Student: How can a small helical binder suit a surface that mixes oily side chains, which favor burial, with charged ones, which need water or a partner? The target is rRNA adenine N(6)-methyltransferase: MCFMVQREVADRLTAECGTRKYGRLTVNVAMTMQVEAVFDVPPTAFSPPPEVQSSMIYMQPKQLEEPDTVTAFAFSELVRLAFGNRRKTLKNSLAGLIDETNFLETGIDANLRAQNLSPENYMRLAHNSVLHNPRAREIFSNIR

The starting minibinder is: DEEEESESSEEFEERLIKILQKMLRLRFLMAKLKKAAAAGDPNAAESISVLEAMFSRYKSEFIRLLEDYPQ

Structure prediction before any mutation:
């Protein structure tokens, strides 16, 4: 499915890990939707030209291989906590839910900040936390 | 939990994220129920149809909000 949005919106949806536009929206959409910026539409393509640049995006729902509703809830919470203070390391922002064992088992650097972790790795970390942390599973088991 | 003054851009993003989270949870639940339906549970098959309708509605709302973002 293709449709027109503001370029700023397209940039946030498709932002690369580690860039300025990469944020909580970027991470959440990436695990639900396959999103691709197809082309920019210059203001001169309109009459009168708008003040805002536009972009055509392609969007399609993703297929999920290993569904686990507890992991989906954990993913949402980890992303929220991590982006709640972008200046903190993941070690500090996720303290209480993610410990050293979780980082070691996933191979994820605990000293990264929220914008430096890919959406796929947020999901890997969430899955690991549910498997190996009884408190995390208890907290996330009220999925309804 | 105190109400905090925030930018309308931040509030708009929060609305989008909440819809995405509901869609993700529905997708996981539907996948689980599809396994149960394949095993012959007729209640699972009926529930899948309801959840698919909910997912489609959230997807339409998400797209509509994205299109309306620029005003």
């Amino acid at each position: 499915m293709c449709f027109m949005v503001q370029r700023e919106v397209a940039d946030r949806l498709t932002a690369e890990c580690g860039t300025r536009k990469y944020g909580r929206l970027t991470v959440n959409v990436a695990m639900t939707m396959q999103v691709e910026a197809v082309f920019d539409v210059p203001p001169t393509a309109f009459s009168p030209p708008p003040e805002v640049q536009s972009s055509m995006i392609y969007m399609q729902p993703k297929q999920l291989e290993e569904p686990d509703t507890v992991t989906a809830f954990a993913f949402s919470e980890l992303v929220r906590l991590a982006f709640g203070n972008r200046r903190k390391t993941l070690k500090n922002s996720l303290a209480g839910l993610i410990d050293e064992t979780n980082f070691l088992e996933t191979g994820i650097d605990a000293n990264l900040r929220a914008q430096n972790l890919s959406p796929e790795n947020y999901m890997r970390l969430a899955h690991n936390s549910v498997l190996h942390n009884p408190r995390a599973r208890e907290i996330f088991s009220n999925i309804r | 939990d105190e109400e905090e003054e925030s930018e309308s851009s931040e509030e708009f993003e929060e609305r989008l994220i909440k819809i995405l989270q509901k869609m993700l949870r529905l997708r996981f639940l539907m996948a689980k129920l599809k396994k149960a339906a394949a095993a012959g549970d007729p209640n699972a098959a009926e529930s899948i149809s309801v959840l698919e309708a909910m997912f489609s509605r959230y997807k339409s709302e998400f797209i509509r909000l994205l299109e309306d973002y620029p005003q």

Tutor: We can compare each variant with the baseline, the best design so far. All structures and binding effects here are computed, not measured.

Student: Binder Arg25, in helix 1, rests against target Phe73. Any binding benefit from Arg25Gln?

Tutor: Yes, a predicted benefit, so it joins the baseline. Glutamine keeps that contact, suggesting that a long, positive side chain is unnecessary here.

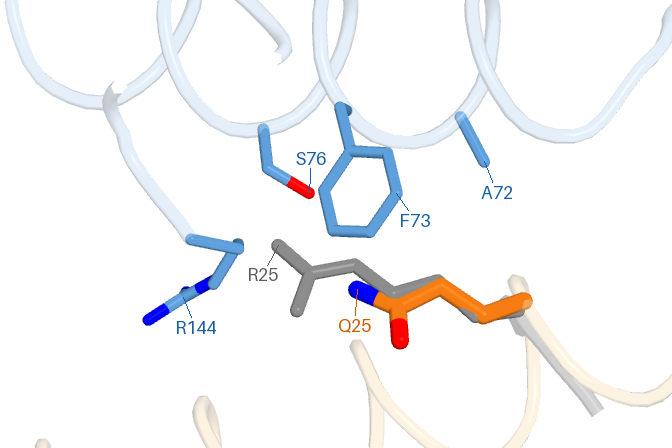
Arg25Gln near target Phe73 and Ser76, with the old side chain gray, the new one orange and target residues blue. These views use one predicted model apiece and draw its polar contacts as dashes; only those that persist from model to model count as bonds in the text.

Student: Ile17, in helix 1, touches target Arg24, Leu25 and Asn28. Does the binder bind better with Ile17Val?

Tutor: No, it is predicted to bind worse. Valine, one carbon smaller, no longer reaches Asn28, and binder Phe62 loses target Val29. The packing probably loosens.

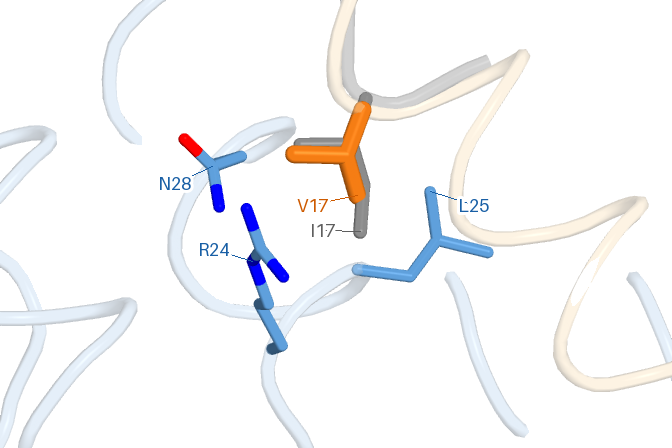
Ile17Val beside target Arg24, Leu25 and Asn28.

Student: A turn along, Leu20 meets target Asn28, Val29 and Thr32. Would Leu20Val likely compromise the binder's hold?

Tutor: Yes, the modelled hold weakens. Valine touches the same residues, so the contacts don't explain it, though its lower helix preference may matter.

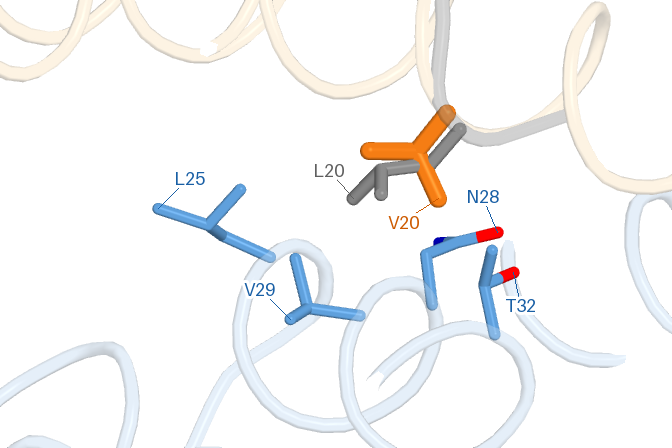
Leu20Val among target Asn28, Val29 and Thr32.

Student: Leu66, in helix 2, lies against target Phe3 and Leu13. Any benefit from Leu66Trp?

Tutor: None. It's a large predicted liability, and the binder can't be placed reliably. Tryptophan is probably too bulky for this hydrophobic patch.

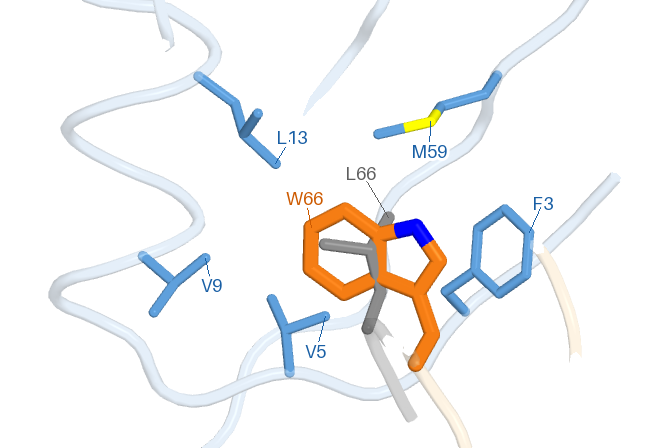
Leu66Trp with target Phe3, Val9 and Leu13.

Student: Pro70, in the binder's tail, has a backbone hydrogen bond with target Gln6. Is binding better with Pro70Lys?

Tutor: Yes, better by prediction, and it carries forward. Lysine only grazes Gln6, but binder Phe12 gains target Val9. Removing the rigid proline may let the binder settle differently.

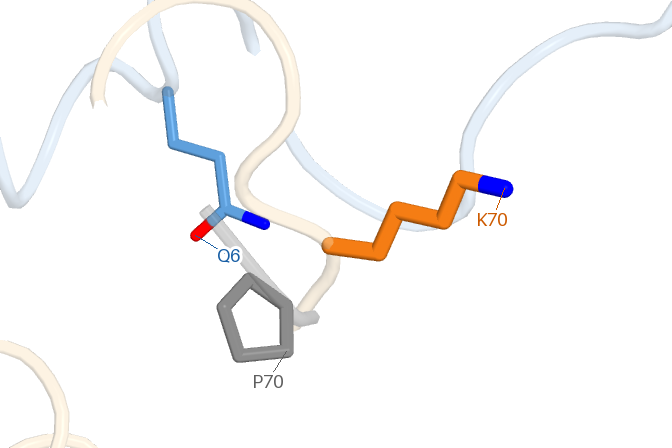
Pro70Lys beside target Gln6.

Student: Back at Leu66, against target Phe3 and Leu13, would Leu66Ala compromise the hold?

Tutor: Yes, that is the expectation. Alanine merely brushes target Phe3 and Val5, and new contacts elsewhere don't compensate. Taken with tryptophan, this suggests the patch needs a medium-sized hydrophobe.

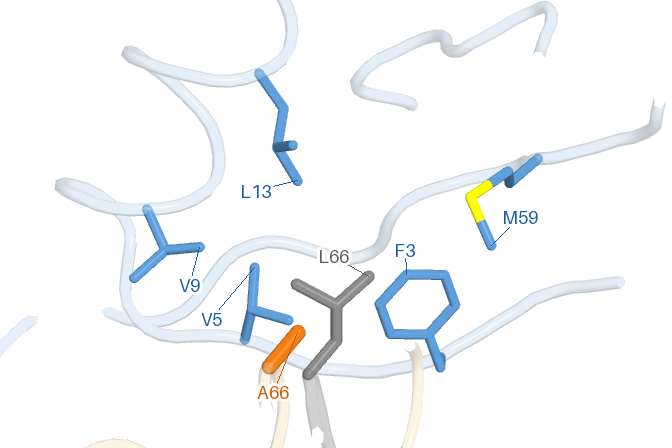
Leu66Ala with target Phe3, Val5 and Leu13.

Student: Gln21 in helix 1 touches target Ser76, and Phe62 in helix 2 touches target Met59. Any benefit from Gln21Met + Phe62Tyr?

Tutor: None; computed binding is far worse. Both contacts persist and methionine adds target Phe73, but binder Leu24, Lys59 and Ile63 lose target Phe75, Met33 and Phe3, respectively. Either mutation could be responsible.

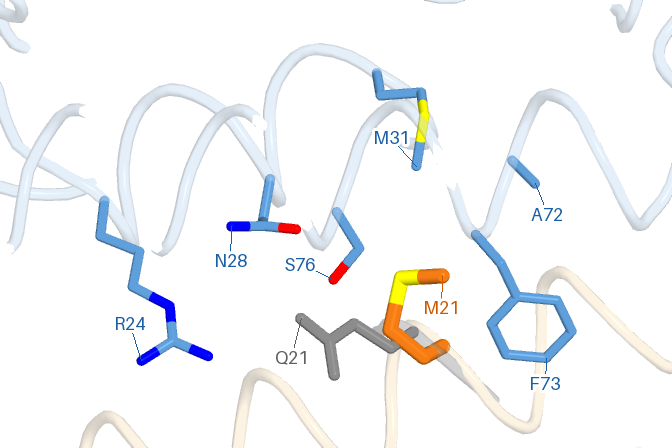
Gln21Met near target Arg24, Phe73 and Ser76.

Student: Leu20 now sits against target Asn28 and Val29. Does Leu20Glu bind better?

Tutor: No, far worse in the prediction. Glutamate hydrogen-bonds to target Thr32 and the Val29 backbone, but the binder shifts and loses packing elsewhere. Those bonds probably can't repay the cost of partly burying a charge.

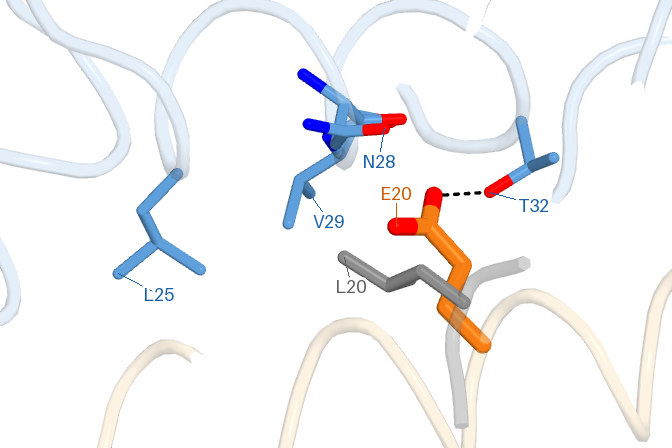
Leu20Glu among target Asn28, Val29 and Thr32.

Student: Lys70 just skims target Gln6. Would Lys70Ile compromise the hold?

Tutor: Unlikely; the modelled hold stays about the same, and the baseline keeps lysine. Isoleucine also makes scant contact, which fits the earlier gain coming from losing proline.

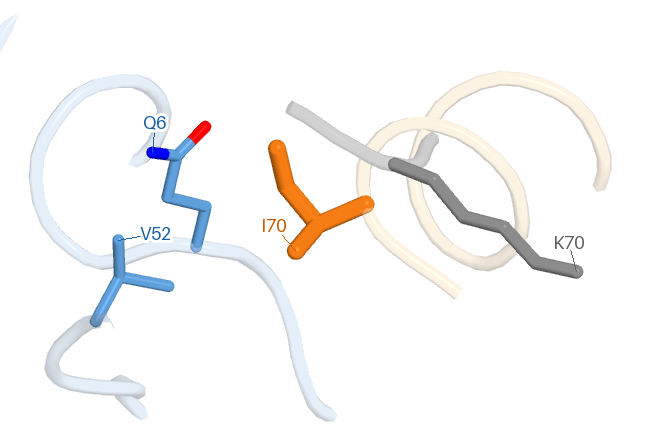
Lys70Ile near target Gln6 and Val52.

Student: Leu16 in helix 1 contacts target Leu25, and Glu67 in helix 2 contacts target Phe3. Any benefit from Leu16Ile + Glu67Gln?

Tutor: None. The pair is a predicted liability. Both contacts remain and glutamine hydrogen-bonds to the backbone of target Met4, yet the binder moves, and its Phe12, Ile17 and Gln21 lose packing. That may be the cost, but neither mutation can be singled out.

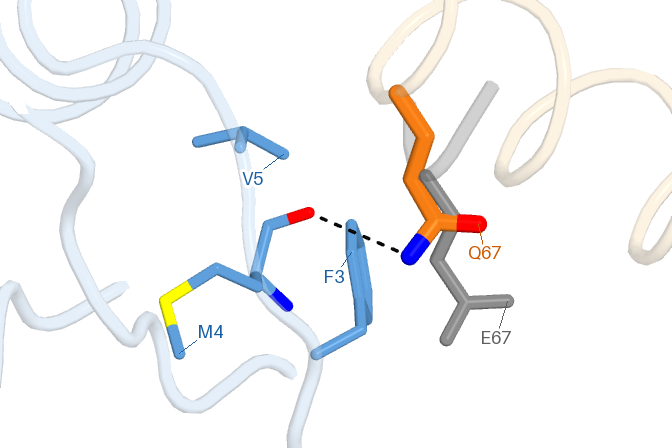
Glu67Gln beside target Phe3, Met4 and Val5.

Student: Phe62 leans on target Met59. Is binding better with Phe62Met?

Tutor: No, it is computed to be worse. Methionine keeps that contact, but amid gains and losses elsewhere, binder Leu66 loses target Leu13. The rigid ring may support neighboring packing better than a flexible chain.

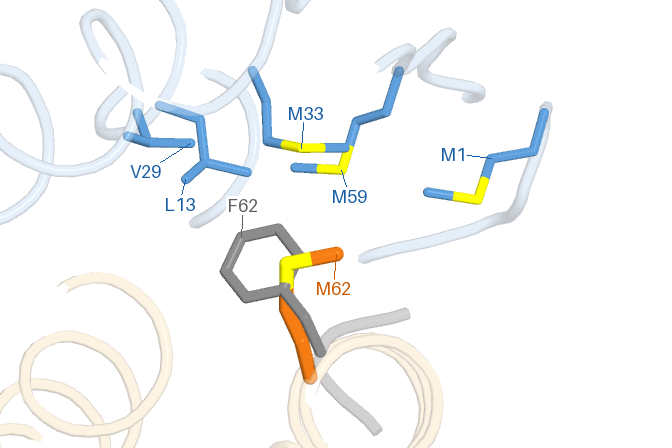
Phe62Met with target Leu13, Val29 and Met59.

Student: In helix 1, Glu13 forms a salt bridge with target Arg12, Ile17 touches target Arg24, and both meet target Leu25. Would Glu13Val + Ile17Tyr compromise the hold?

Tutor: Yes, severely by prediction, and no dependable bound arrangement emerges. The lost charge pair, crowding by tyrosine, or both could be the cause.

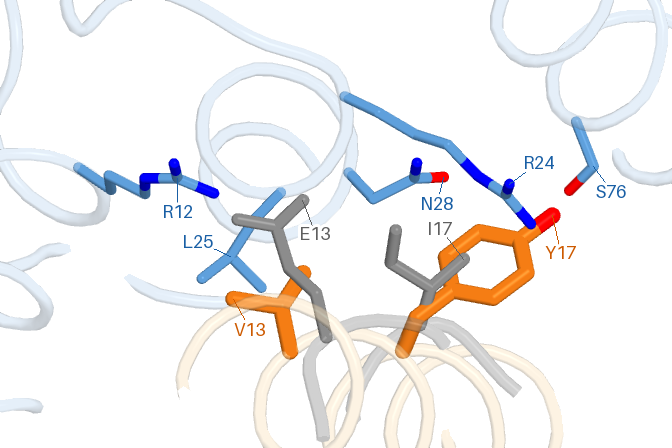
Glu13Val + Ile17Tyr near target Arg12, Arg24 and Leu25.

Student: Gln21 still rests on target Ser76. Any benefit from Gln21Glu?

Tutor: Yes, a predicted benefit, and it enters the baseline. Glutamate keeps that contact and adds a salt bridge to target Arg24. Unlike at binder position 20, the charge finds a positive partner, which likely explains the gain.

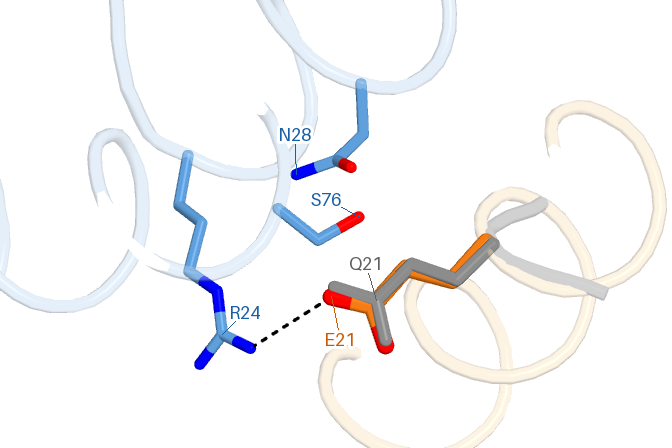
Gln21Glu with target Arg24, Asn28 and Ser76.

Student: Leu16 lies against target Leu25. Does Leu16Phe bind better?

Tutor: No, it is expected to be far worse, with no trustworthy placement of the binder. The ring may not fit where leucine does.

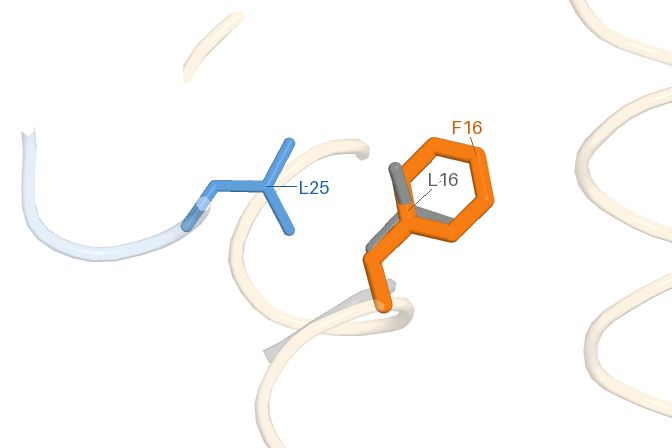
Leu16Phe beside target Leu25.

Student: Phe28 in helix 1 touches target Glu66, Asp68, Thr69, Thr71, Ala72 and Met123, while Lys59 in helix 2 touches target Met33. Would Phe28Ala + Lys59Leu compromise the hold?

Tutor: Unlikely; the modelled hold tightens, and both are kept. Alanine meets target Pro67 and Thr69, leucine retains Met33, and binder Leu24 and Ala31 gain target Pro67 and Glu66, respectively. Alanine may let the target's loop approach, and leucine may suit the oily methionine, but their effects can't be separated.

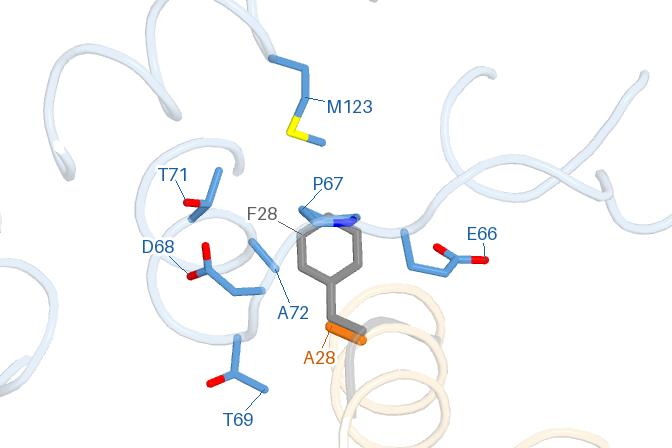
Phe28Ala near target Glu66, Pro67, Thr69 and Ala72.

Student: Arg27 in helix 1 hydrogen-bonds to the backbones of target Thr32 and Lys62 and forms a salt bridge with target Glu66. Any benefit from Arg27Met?

Tutor: No predicted benefit, no harm, so arginine stays. Methionine lies against Thr32 and Glu66, while binder Phe55 and Leu59 gain target Pro61. The added packing may offset the lost polar bonds.

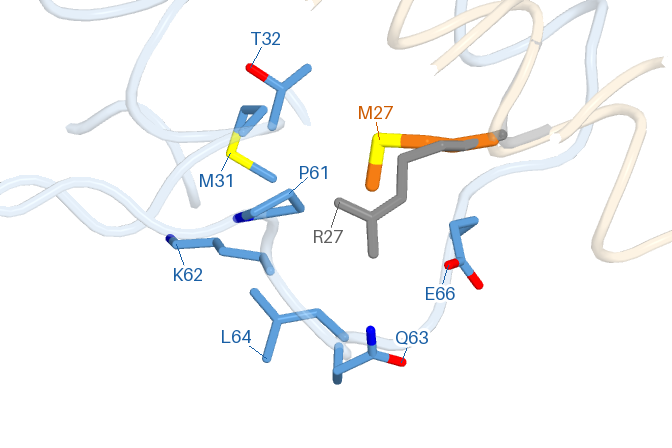
Arg27Met with target Thr32, Pro61, Lys62 and Glu66.

Student: Which design is best overall?

Tutor: The one with Gln21Glu + Arg25Gln + Phe28Ala + Lys59Leu + Pro70Lys. It is predicted to be far better than the start, with a confidently modelled interface. Its sequence is: DEEEESESSEEFEERLIKILEKMLQLRALMAKLKKAAAAGDPNAAESISVLEAMFSRYLSEFIRLLEDYKQ

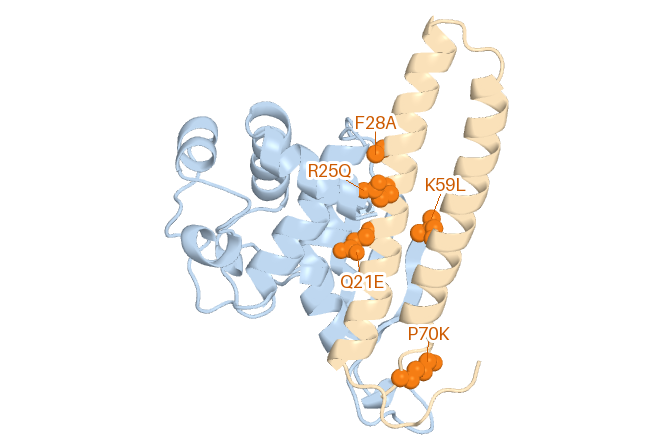
The final complex, with the target pale blue, the binder pale orange and side chains that differ from the start as orange spheres.

Student: So what does this target want from a binder?

Tutor: The predictions favor a closely fitted hydrophobic face. Binder Leu16, Ile17 and Leu20 lie along the target helix bearing Leu25 and Val29, while binder Phe62 and Leu66 cover target Met59, Phe3 and Leu13. Alongside, they favor acidic partners for the target's arginines: binder Glu13 for Arg12, and binder Glu14 and Glu21 for Arg24.

They also favor neutral glutamine at binder position 25, small alanine at 28 together with leucine at 59, and lysine or isoleucine over proline at 70. Position 27 accepts arginine or methionine. They disfavor large rings at 16 or 66, smaller side chains at 17, 20 or 66, methionine in place of the ring at 62, and a negative charge at 20, even when it brings new hydrogen bonds.